The target is an NAD(+) diphosphatase from Clostridia, or possibly one domain of it. Its binding site takes in a loop-rich N-terminal region and a neighbouring surface of strands, loops and helices.

Target sequence: MKFNYCPICGRKLEIKDSWDEGGVPYCPVDDIMYFDTPKPCIIVAIINKDKILLLKQSYIFKDSKVLLSGYVTNGETVEETVHREVLEESGLKIKNLKYLGSEYLSSKEIIMLTFMAEYDGGELRKSSEVEGVNWTNIEDALCEMNQDKIGKNIVKKVLKEIGYIGDKAYRCECDIASD

Starting design, a 73-residue minibinder with three helices: GLAGKTKEEVKELIAEIAEQLYEKYVKRWEKAAEEEGDSEEEAEERLAALREIMLYYADEQLSRINPQLILLD

All structures and binding outcomes here are computed predictions, not measurements. Each round edits the binder's running best and is compared with it.

Round 1. Binder G1 grazes target S128 and E129, while L71, in helix 3, rests on target I60 and V66. What follows from G1S with L71F?

Prediction: The design is superior by the score and becomes the running best. S1 hydrogen-bonds to the target's S128 backbone, and F71 packs against target F61, L105, M112 and I150. The larger ring plausibly fills this hydrophobic patch better, though neither edit is tested alone.

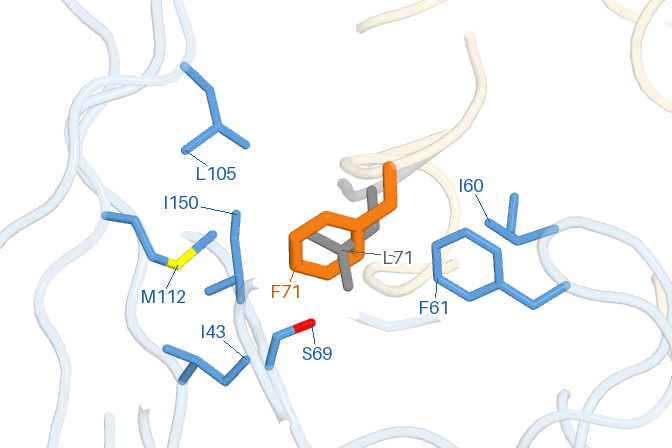
L71F among target F61, L105, M112 and I150, with the old side chain gray, the new one orange and target residues blue. Throughout, dashed lines are the polar contacts of just the one model drawn; only those that persist from model to model count as bonds in the text.

Round 2. Binder Q68 hydrogen-bonds to target L67 and S69; L72 touches target I60 and bonds through its backbone to K108. How do Q68R and L72R fare?

Prediction: The score is about level, so neither is kept. R68 forms salt bridges with target E85 and E89, and R72 with target D148. These may merely offset lost contacts, including both of L72's.

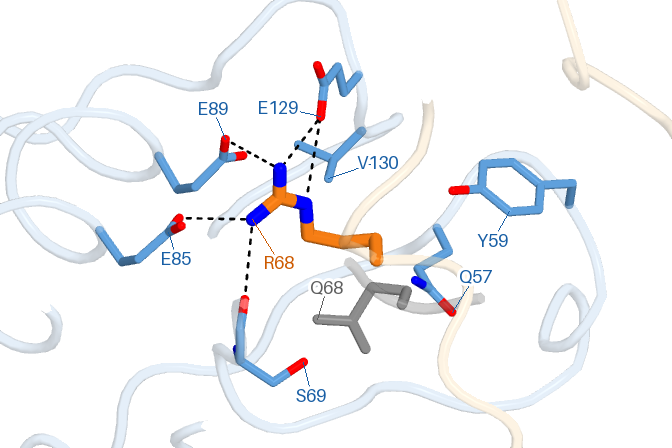
Q68R with target Q57, S69, E85 and E89.

Round 3. Binder I65, ending helix 2, hardly reaches target E129. What does I65K do?

Prediction: Modelled binding is essentially unchanged, and the running best stays. The lysine is just as peripheral, forming no salt bridge with target E129.

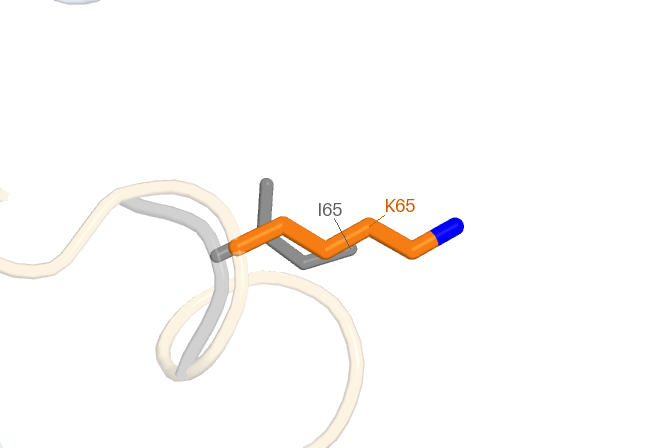
I65K, with no target residue near enough to draw.

Round 4. Binder K5, in the N-terminal loop, makes a backbone hydrogen bond to target S58. What about K5Y?

Prediction: It scores much the same and is set aside. The bond goes and the ring only brushes target S58 and Y59, suggesting that little depends on this position.

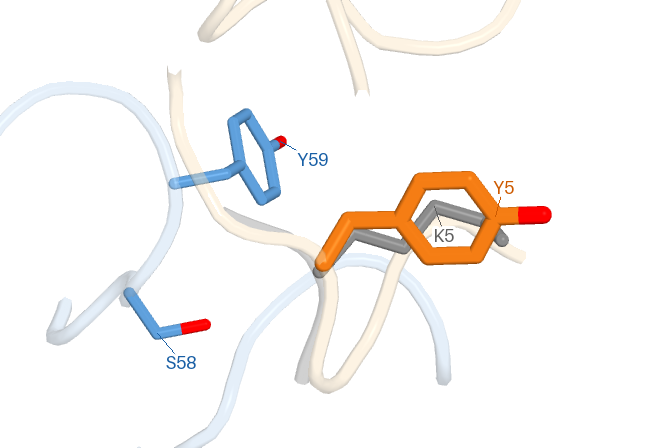
K5Y beside target S58 and Y59.

Round 5. Binder R46 contacts target Y5 and G10; I53 covers target M1, F3 and P7; R64 leans on target Y71; and L72 meets target I60 and K108. What comes of R46T, I53T, R64A and L72Y?

Prediction: The variant is far inferior by the score and is dropped. It cannot be placed reliably on the target. Shortening three contacting side chains in helix 2 may remove too much support, but no single edit can be blamed.

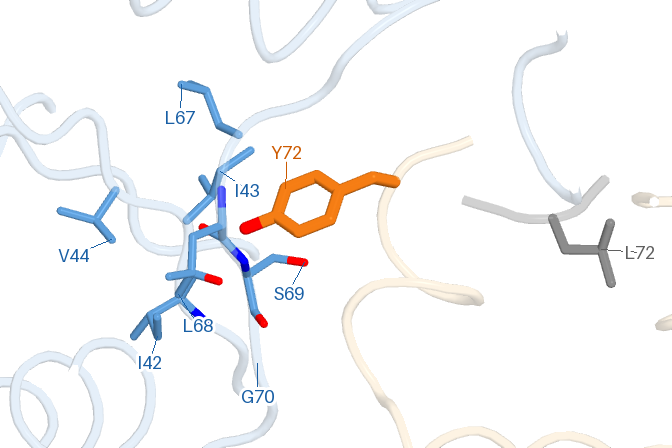
L72Y, laid onto the earlier design's pose, near target I43, L67 and S69.

Round 6. Binder N66, between helices 2 and 3, lies against target E129. Does N66H change anything?

Prediction: The two designs are roughly tied, and N66 stays. Histidine adds a hydrogen bond to target E129, perhaps balanced by bonds lost at binder L2, K5 and Q68.

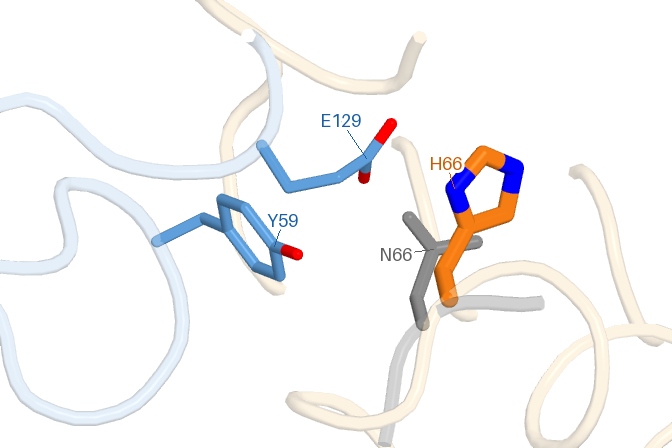
N66H with target Y59 and E129.

Round 7. Binder L2 touches target Y59 and makes a backbone bond to E129. What is the effect of L2K?

Prediction: Expected binding holds about steady, and the edit is not kept. K2 has no lasting target contact, so the leucine's contribution seems dispensable.

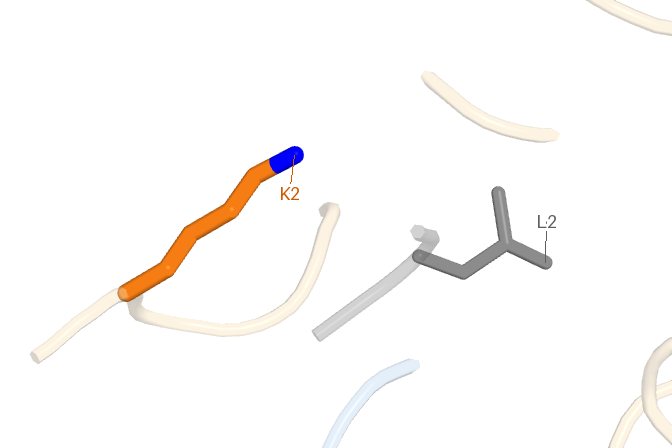
L2K, with the old binder laid onto the new pose and no target residue within drawing range.

Round 8. Binder K7, in helix 1, skims target S58 to I60; Y56, in helix 2, packs against target M1 and hydrogen-bonds to E109. How do K7R and Y56L compare?

Prediction: The pair is predicted to bind more weakly and is discarded. R7 gains a bond to the target's I60 backbone. L56 still touches target M1 but has no polar group for E109, a possible cause of the decline.

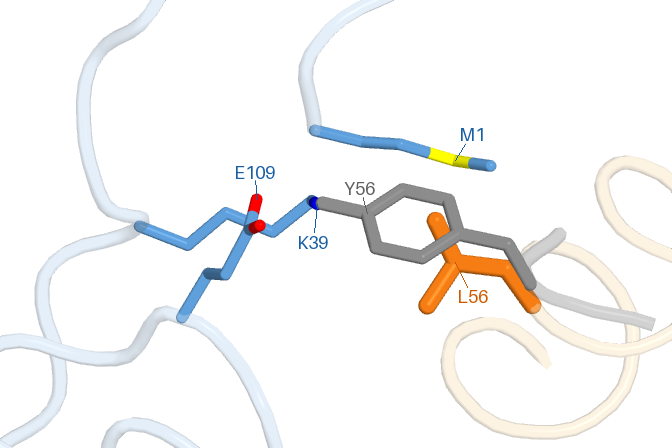
Y56L with target M1, K39 and E109.

Round 9. Binder Y25 grazes target P7 and I8, R46 and I53 lie on the target's N-terminal region, and P67 sits against target G70. What happens with Y25V, R46W, I53A and P67Y?

Prediction: The score marks this variant as far inferior, and it is dropped. No dependable pose emerges. As in round 5, binder R46 and I53 are both replaced, which casts suspicion on them without separating the edits.

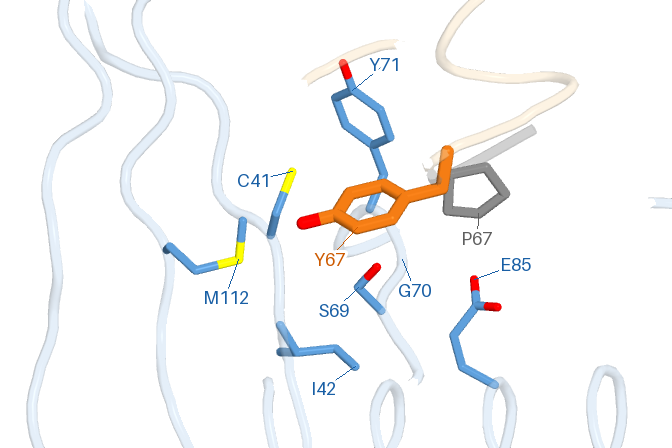
P67Y near target C41, S69, G70 and Y71.

Round 10. Binder E36, in helix 1, contacts target R11 and the K12 backbone; I70, in helix 3, packs against target C41, Y71 and I110. Where do E36D and I70V lead?

Prediction: Binding is predicted to be weaker, so both are left behind. D36 keeps the old contacts and adds a salt bridge to target R11, whereas V70 trades its three partners for target F61. Lost packing by the smaller valine is the likelier cause.

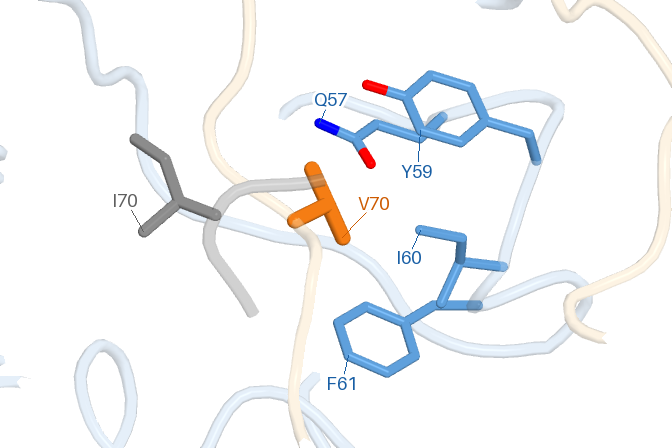
I70V near target Y59, I60 and F61, with the old binder laid onto the new pose.

Round 11. Binder L2 touches target Y59, Y56 bonds to target E109, Y57 brushes target F3 and P7, and Q68 bonds to target L67 and S69. What do L2F, Y56D, Y57L and Q68F produce?

Prediction: The result is inferior by the score and is not kept. F2 still meets target Y59, and F68 packs against target L55, Y59, V66 and V130, but L57 loses contact. D56 gives up the bond to target E109 and may repel that acid, though its share is uncertain.

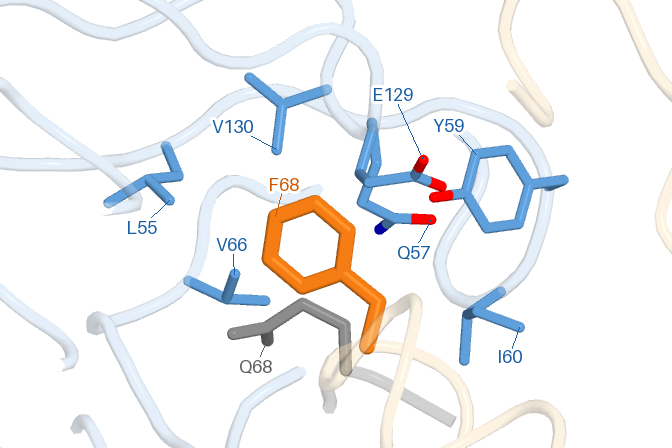
Q68F among target L55, Q57, Y59, V66 and V130.

Round 12. Binder Y56 again starts out contacting target M1 and E109. How does Y56K fare?

Prediction: It is on a par with the running best, which stands. Lysine touches target M1 and forms a salt bridge with E109. Alongside the leucine and aspartate variants, this suggests the position needs a partner for that acid.

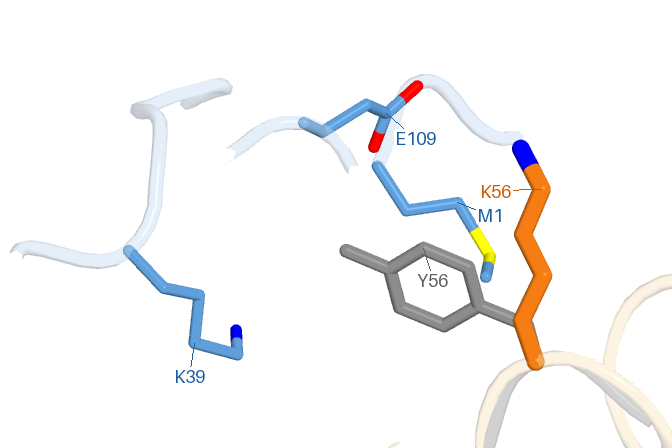
Y56K with target M1, K39 and E109.

Round 13. Binder Y25, in helix 1, is only marginally in touch with target P7 and I8. What does Y25N bring?

Prediction: This design is predicted to bind more tightly and becomes the running best. N25 is equally marginal, so local contacts do not explain the gain. Farther away, hydrogen bonds rearrange, with binder G4 now meeting target S58 and Q68 meeting target Q57.

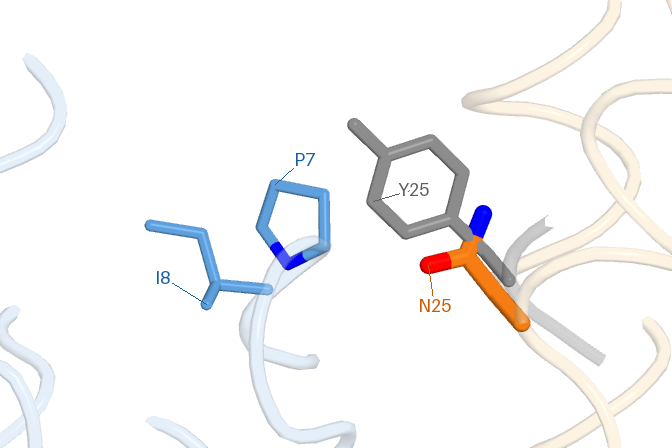
Y25N beside target P7 and I8.

Round 14. Binder R46, in helix 2, packs against target Y5 and hydrogen-bonds to the G10 backbone. What about R46L alone?

Prediction: Far weaker binding is predicted, and R46 stays. Leucine still touches target Y5 but cannot bond to G10, and binder A32 and E36 also lose contacts with that loop. Arginine probably secures the loop, consistent with the threonine and tryptophan variants in rounds 5 and 9.

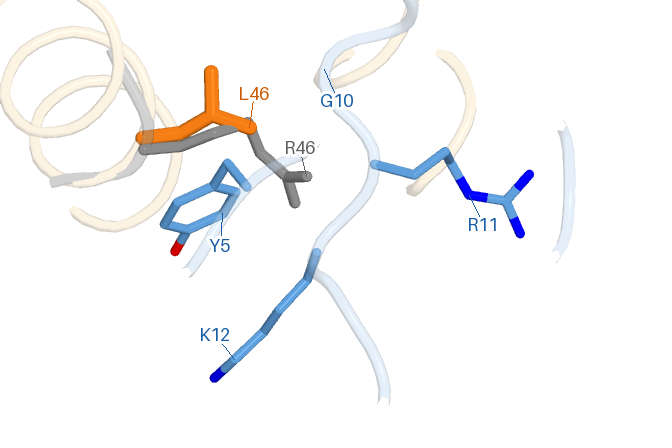
R46L with target Y5, G10, R11 and K12.

Round 15. Binder K5 and I65 barely reach the target, E30 has no steady contact, and R28, in helix 1, bonds to the target's I8 backbone and touches C9. What follows from K5Y, R28K, E30R and I65K?

Prediction: The combination is superior by the score, and all four edits carry forward. K28 preserves arginine's contacts, while the other three remain peripheral. K5Y and I65K were each neutral on an earlier design, and the contacts offer no clear explanation for the gain.

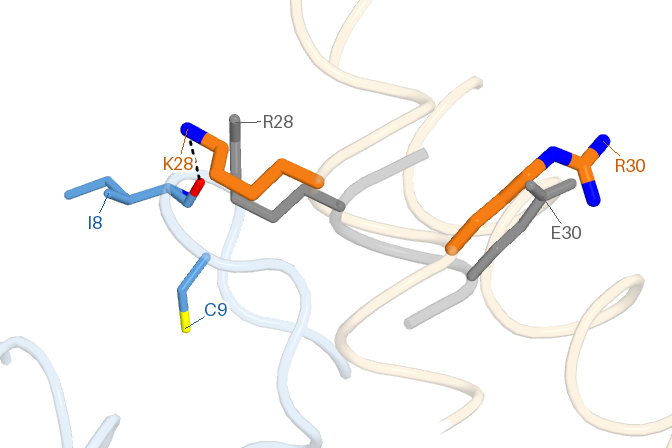
R28K and E30R, shown with target I8 and C9.

Round 16. Binder L2 now only skims target Y59 and E129. What does L2I do?

Prediction: The score scarcely moves, and L2 stays. Isoleucine packs against target Y59, but as with lysine, the side chain here seems to matter little.

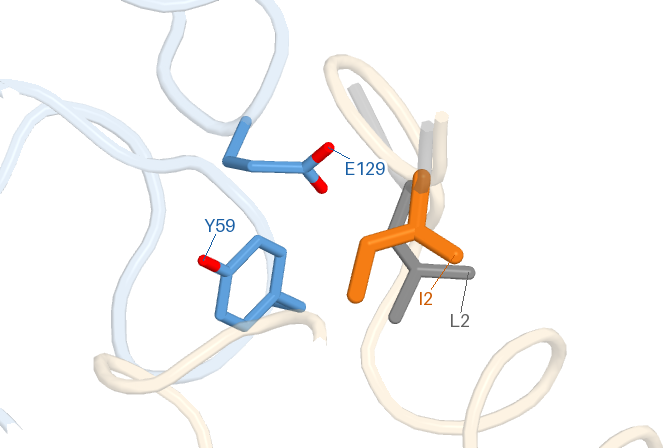
L2I with target Y59 and E129.

The overall best is the round 15 design, carrying G1S, K5Y, Y25N, R28K, E30R, I65K and L71F. It is far superior to the start by the score, and its interface is predicted with confidence.

Final sequence: SLAGYTKEEVKELIAEIAEQLYEKNVKKWRKAAEEEGDSEEEAEERLAALREIMLYYADEQLSRKNPQLIFLD

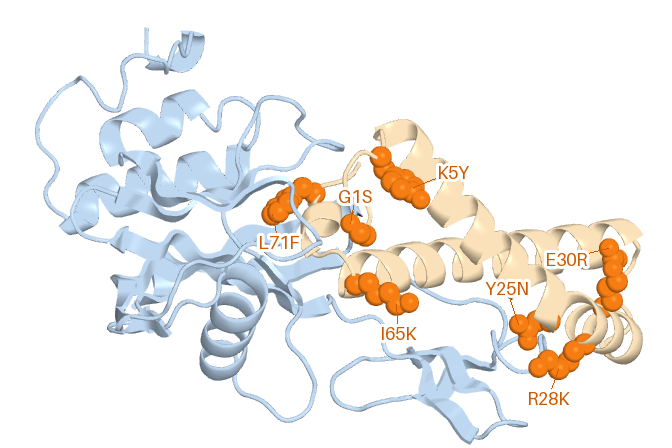
The final complex, with the target pale blue, the binder pale orange and side chains that differ from the start as orange spheres.

The predictions favor a binder that holds two regions. At the target's N-terminal loop, the clearest need is binder R46, which covers target Y5 and bonds to the G10 backbone. Around it, the modelled interface uses a basic side chain at binder 28 for the target's I8 backbone, acids at 35 and 36 for target R11, and hydrophobic W29 and I53, though these are not tested singly.

On the neighbouring surface, the predictions favor isoleucine at binder 70 against target C41, Y71 and I110, and phenylalanine at 71 against target F61, L105, M112 and I150. Binder 56 appears to need a long side chain that can bond to target E109, such as tyrosine or lysine. Asparagine is favored over tyrosine at binder 25, while 2, 5, 65 and 66 tolerate the changes tried.

Avoid replacing R46 and, on less direct evidence, shrinking I53 or I70 or putting leucine or aspartate at 56. Extra salt bridges alone do not ensure tighter predicted binding.